# Fitting a minibinder to a sigma factor's helices

A tryptophan sits at one end of the binding site on this Eubacteriales sigma factor, beside a stretch of hydrophobic side chains bordered by acidic ones. Sigma factors direct bacterial RNA polymerase to promoters, and this sequence may cover just one domain.

The target: MGYSQSALVEGIKNKDVLAYEYMINKYTKTIYCLAYNILCQSLNREDIEECVSDVFLDAWVKINDFDQEKGNFRTWLLILTKCKALIYKRKKVLQMLLLSKD

The starting 94-residue minibinder: NEESEESAEARKIYRAMRKAFVELMKKTGDPRKAVRLLAKKFGLSDDAAERLAKISERMWRQSSPSGDDEAIHFLLLRFSYFLRFFIRANLALQ

All structures and binding changes here come from a computational model judging predicted interfaces, and none is measured.

The binder lays its fourth helix across the site, while arginines on helices 1 and 3 reach the target's acidic residues. Each step makes substitutions in the current lead, initially the starting design, and they are kept only if the variant comes out ahead.

## 1. What do F74I and R88K do together?

The pair is expected to reduce affinity. The binder's F74 rests against target K29 and Y32, and its R88 against target L57. Both replacements are smaller and may cover less surface, but the model cannot place the variant confidently, so its new contacts are unknown.

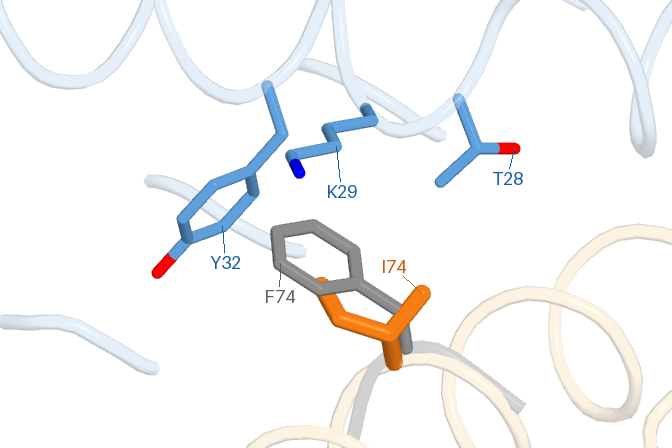
F74I beside target T28, K29 and Y32, with the old side chain gray, the new one orange and target residues blue. The close-ups each come from a single predicted structure, whose polar contacts are dashed; the description keeps to bonds found in a majority of the models.

## 2. How does L77M fare?

L77M underperforms in silico. The binder's leucine sits against target Y32 and E49. Methionine is also hydrophobic, but unbranched and more flexible. No reliable pose emerges, which suggests that shape matters here as well as greasiness.

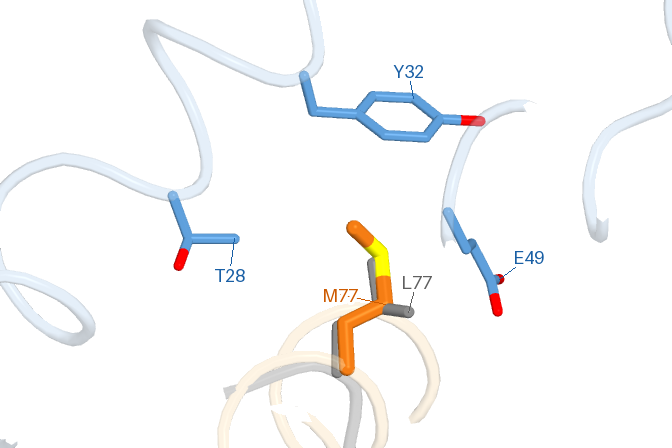
L77M with target T28, Y32 and E49.

## 3. What about I55L with M59Q?

This variant comes out far behind in the prediction, with its placement uncertain. On helix 3, I55 only grazes target E21, and M59 grazes E21 and N25. Such light contacts do not explain so large a loss.

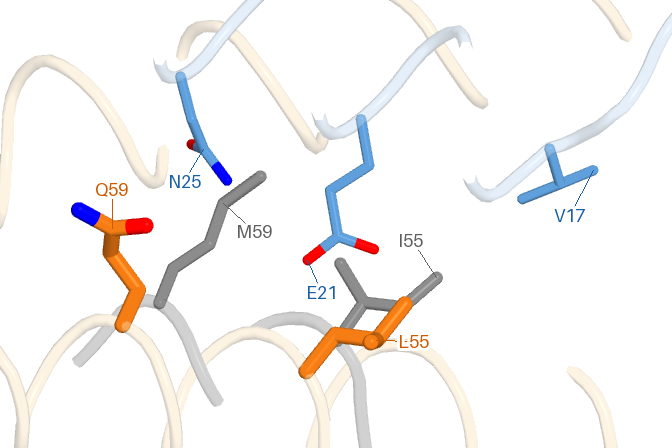
I55L and M59Q, laid onto the earlier design's pose, with target V17, E21 and N25.

## 4. Where do E3K and R18Y take the design?

They make it less likely to bind, by the model, and leave no trustworthy pose. The binder's E3 lies in a loop without steady target contact, while R18 brushes target E46, E49 and E50. Losing a positive charge near those glutamates may hurt, though the substitutions are not separated.

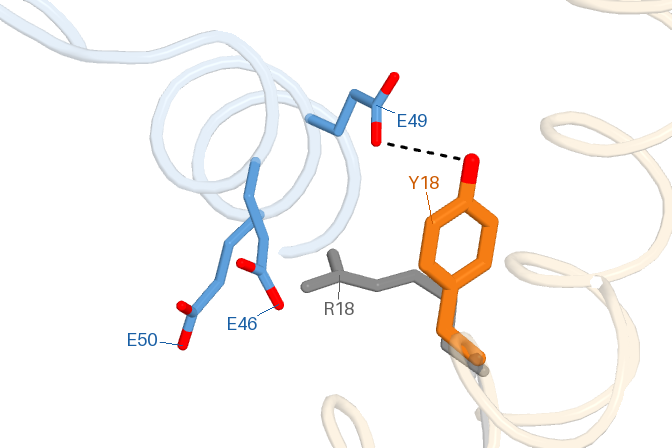
R18Y near target E46, E49 and E50.

## 5. What happens with R15N?

R15N is expected to reduce affinity sharply. The binder's arginine forms a salt bridge with target E50, which short, neutral asparagine cannot reproduce. The variant has no dependable pose, but as a lone substitution it points to the value of that charge and reach.

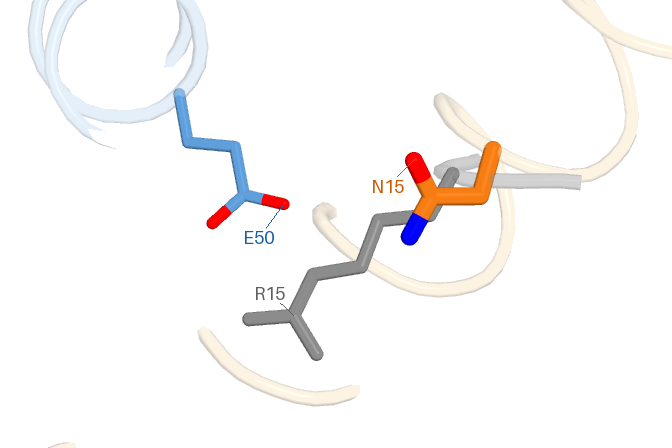
R15N and target E50.

## 6. How do R78Y and F82L compare?

Together they underperform badly in silico, and the binding geometry becomes uncertain. The binder's R78 lies along target I24, N25 and T28, while F82 covers V17, Y20, E21 and I24. A rigid ring may fit poorly at 78, or leucine may leave space unfilled at 82.

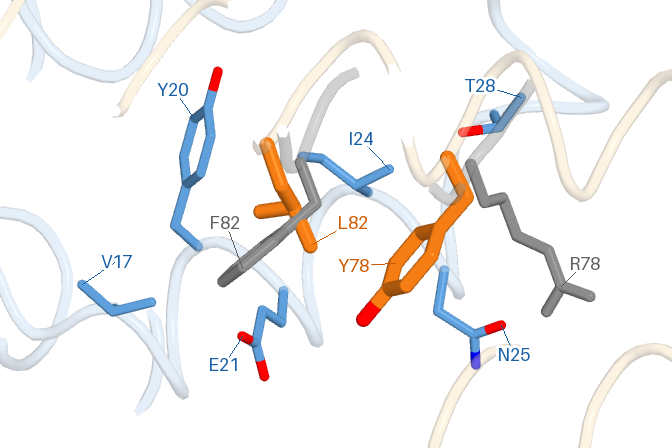
R78Y and F82L with target V17, Y20, E21, I24, N25 and T28.

## 7. What follows from Y81R and F85L?

The prediction puts this pair far behind and settles on no clear pose. The binder's Y81 nestles among target I24, T28, E49, V52, S53 and F56, hydrogen bonding to the E49 backbone. Its F85 meets V17, Y20 and W60. Burying arginine's charge in the largely hydrophobic pocket at 81 is a plausible cost, although both positions change at once.

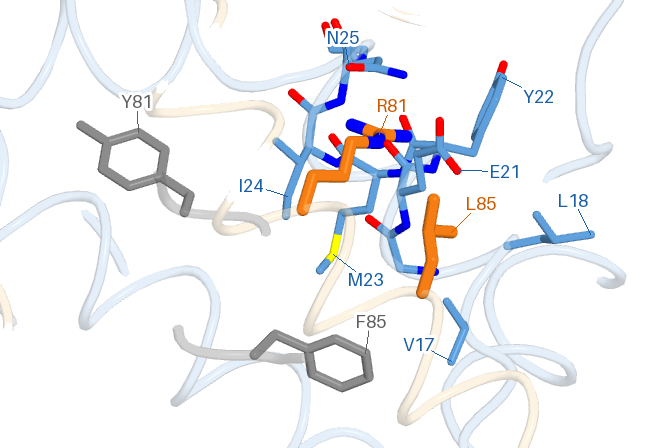
Y81R and F85L, laid onto the earlier design's pose, with target residues including V17, Y20, E21 and I24.

## 8. What is the effect of R84T?

By the model, R84T is less likely to bind. The binder's R84 hydrogen bonds to target S53, leans on S53 and L57, and forms a salt bridge with D54. The variant's pose is unresolved, but threonine is probably too short for these contacts, and its beta branch is unfavorable in a helix.

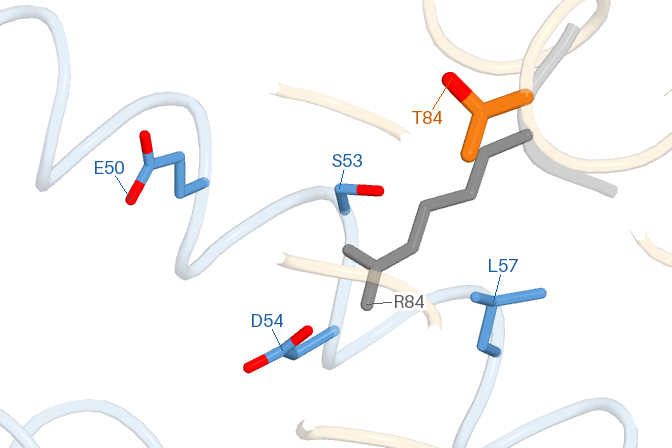
R84T with target E50, S53, D54 and L57.

## 9. How does the design respond to R11T and R58F?

Predicted affinity falls steeply, and no convincing complex forms. The binder's R11 makes salt bridges with target E50 and D54 and a hydrogen bond to target Y88. Its R58 pairs with target E21. Neither replacement is charged, so lost charge pairing at either position could be responsible.

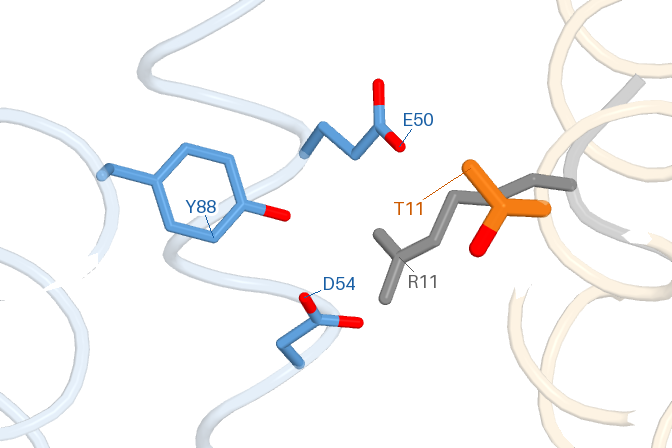
R11T with target E50, D54 and Y88.

## 10. What about R84Q with R88L?

The pair comes out about level in the prediction, so the starting design remains the current lead. Q84 only skims target S53, giving up the D54 salt bridge, and L88 has no steady contact.

Elsewhere, the binder's Y14 and R15 settle against target E50. Its R11 loses the E50 salt bridge and nears the like-charged target K91, while F82 slips off Y20 and I24. The contacts do not fully explain the tie, but both replaced arginines appear dispensable in this combination.

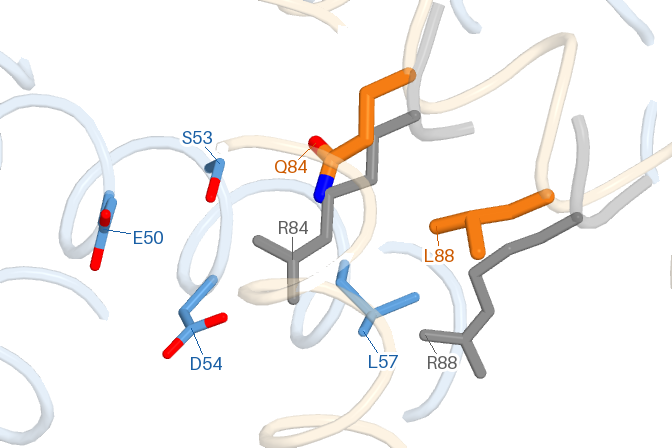
R84Q and R88L with target E50, S53, D54 and L57.

## 11. What do R18Y and F82W bring?

They are expected to reduce affinity greatly, and the pose is unreliable. R18Y again removes a charge near the target's glutamates. Tryptophan may be too bulky for the space F82 occupies against target V17, Y20, E21 and I24. The loss exceeds that of step 4, hinting at a cost from F82W without isolating it.

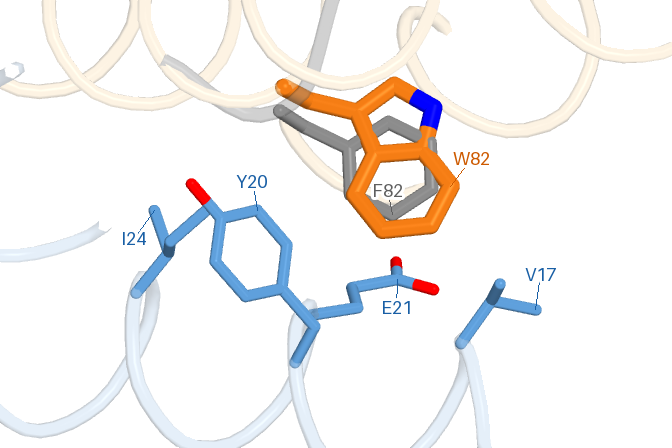
F82W with target V17, Y20, E21 and I24.

## 12. How does R18P turn out?

R18P falls far behind in silico, without a credible pose. The arginine's contact with target E46, E49 and E50 is light, but it sits within binder helix 1. Proline removes both the charge and a backbone hydrogen bond donor, and may distort the helix that carries R11 and R15.

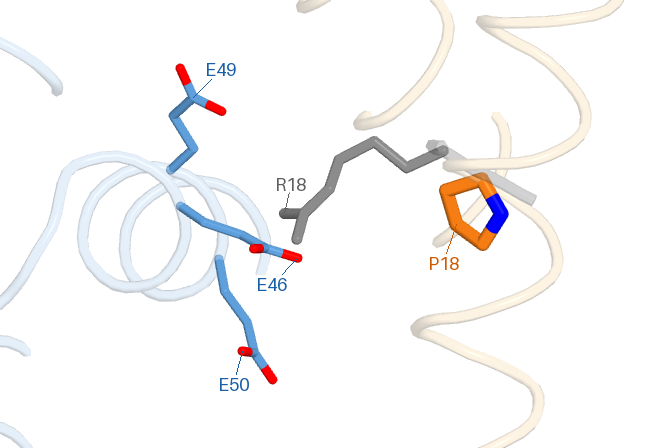
R18P near target E46, E49 and E50.

## 13. What comes of R58Y and H73E?

This variant is much less likely to bind, by the model, which cannot position it with confidence. R58Y removes the charge that pairs with target E21. The binder's H73 hydrogen bonds to target R45 and E49, and a glutamate there might suit the former while repelling the latter.

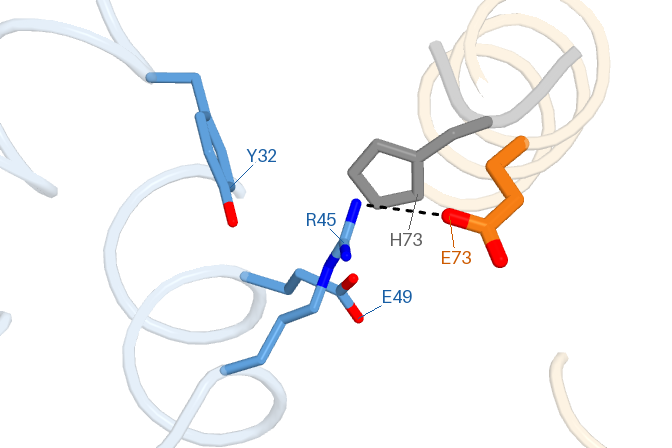
H73E with target Y32, R45 and E49.

## 14. How do F74W and R78K fare?

The pair is expected to enhance affinity and becomes the current lead. W74 retains the contacts with target K29 and Y32 and extends to T28. K78 still lies along target I24, N25 and T28, and adds a hydrogen bond to the N25 backbone, although the binder's Y81 loses its bond to the E49 backbone. The broader ring, the slimmer basic side chain or both could account for the gain.

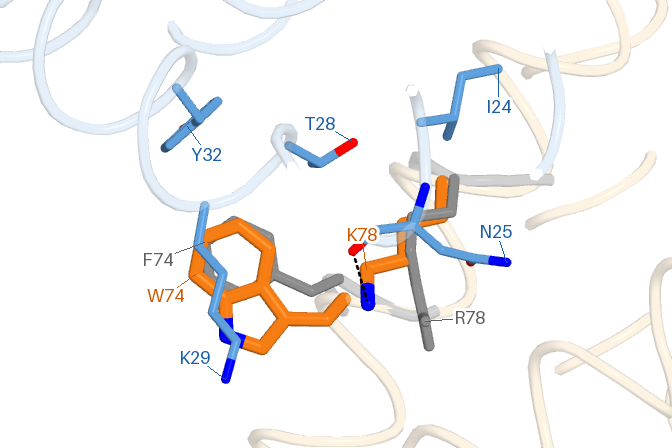
F74W and R78K with target I24, N25, T28, K29 and Y32.

## 15. What does Y81I do?

Y81I outperforms the current lead in silico and replaces it. Isoleucine keeps the contacts with target I24, T28, V52, S53 and F56, dropping only E49. Around it, the binder's R18 gains a hydrogen bond to the E46 backbone, H73 rests on R45, and L77 reaches T28. K78 loses its backbone bond, and F82 leaves target E21.

A compact, nonpolar side chain seems to suit this pocket and may let the neighboring residues settle closer.

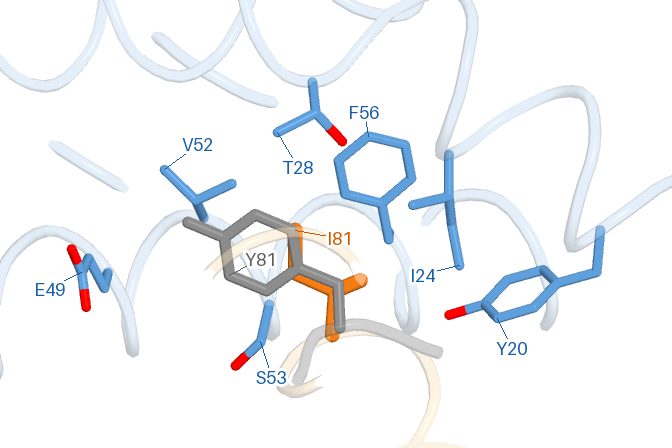
Y81I with target Y20, I24, T28, E49, V52, S53 and F56.

## 16. What happens with L77Q and R84E?

The prediction places them far behind the current lead, with no secure pose, and neither is kept. Glutamine puts a polar group where the binder's L77 meets target T28, Y32 and E49. Glutamate at 84 would face target D54, potentially turning attraction into repulsion. Either could be costly.

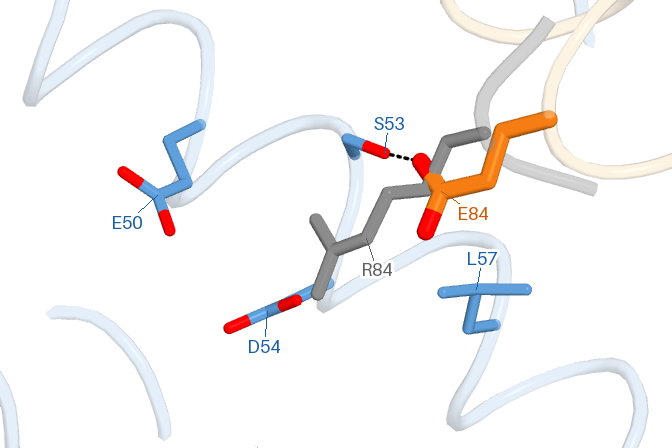
R84E with target E50, S53, D54 and L57.

## 17. Where do F85L and A89E leave the design?

They come out ahead in the prediction, and both are kept. L85 holds on to target Y20 and W60 but loses V17. E89 just grazes W60, where alanine had no steady contact. These small shifts do not explain the gain or show which substitution drives it. Leucine is evidently acceptable here, which casts more suspicion on Y81R in step 7.

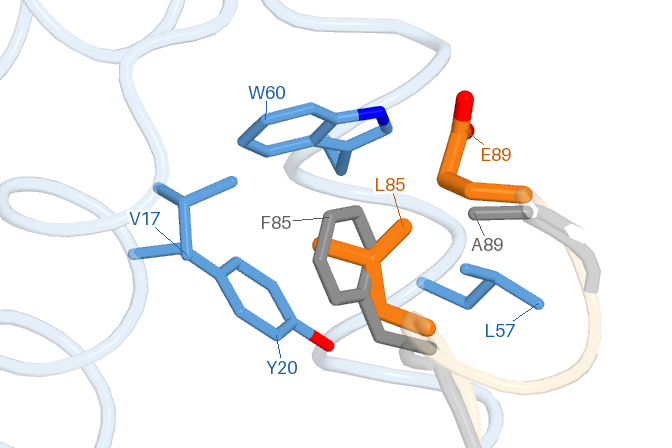
F85L and A89E with target V17, Y20, L57 and W60.

## The resulting design

The best design overall carries F74W, R78K, Y81I, F85L and A89E. It comes out far ahead of the start in the prediction, with a confidently modelled interface.

Its sequence: NEESEESAEARKIYRAMRKAFVELMKKTGDPRKAVRLLAKKFGLSDDAAERLAKISERMWRQSSPSGDDEAIHWLLLKFSIFLRLFIRENLALQ

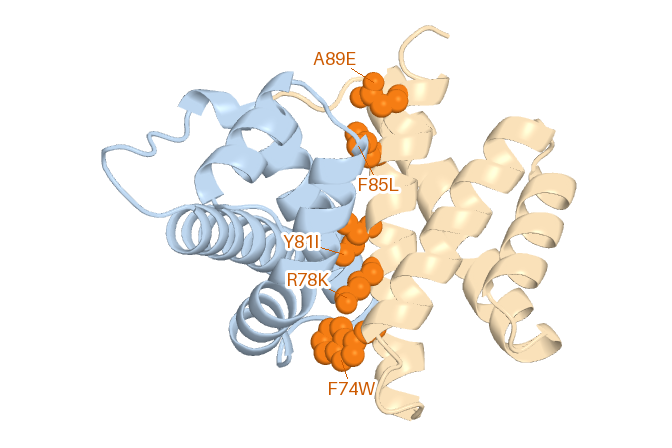
The whole final complex, with the target pale blue, the binder pale orange and side chains that differ from the start as orange spheres.

## What this target wants

The predictions favor a well-fitted hydrophobic face on binder helix 4. That means isoleucine at 81 against target I24, V52 and F56, leucine at 77 against Y32, and phenylalanine at 82 against V17, Y20 and I24. Tryptophan at 74 and lysine at 78 are favored as a pair around target T28, as are leucine at 85 and glutamate at 89 near W60.

Around that face, the model prefers long, positive side chains opposite the target's acids. The clearest case is binder R15 with target E50, with less direct support for R11 with E50 and D54, and R58 with E21. Position 84 tolerates glutamine alongside R88L, but not threonine alone.

The predictions argue against proline at 18, methionine at 77 and stripping away those positive charges. Combined substitutions also suggest avoiding a buried charge at 81, resizing the side chain at 82, or placing glutamate opposite the target's acidic residues.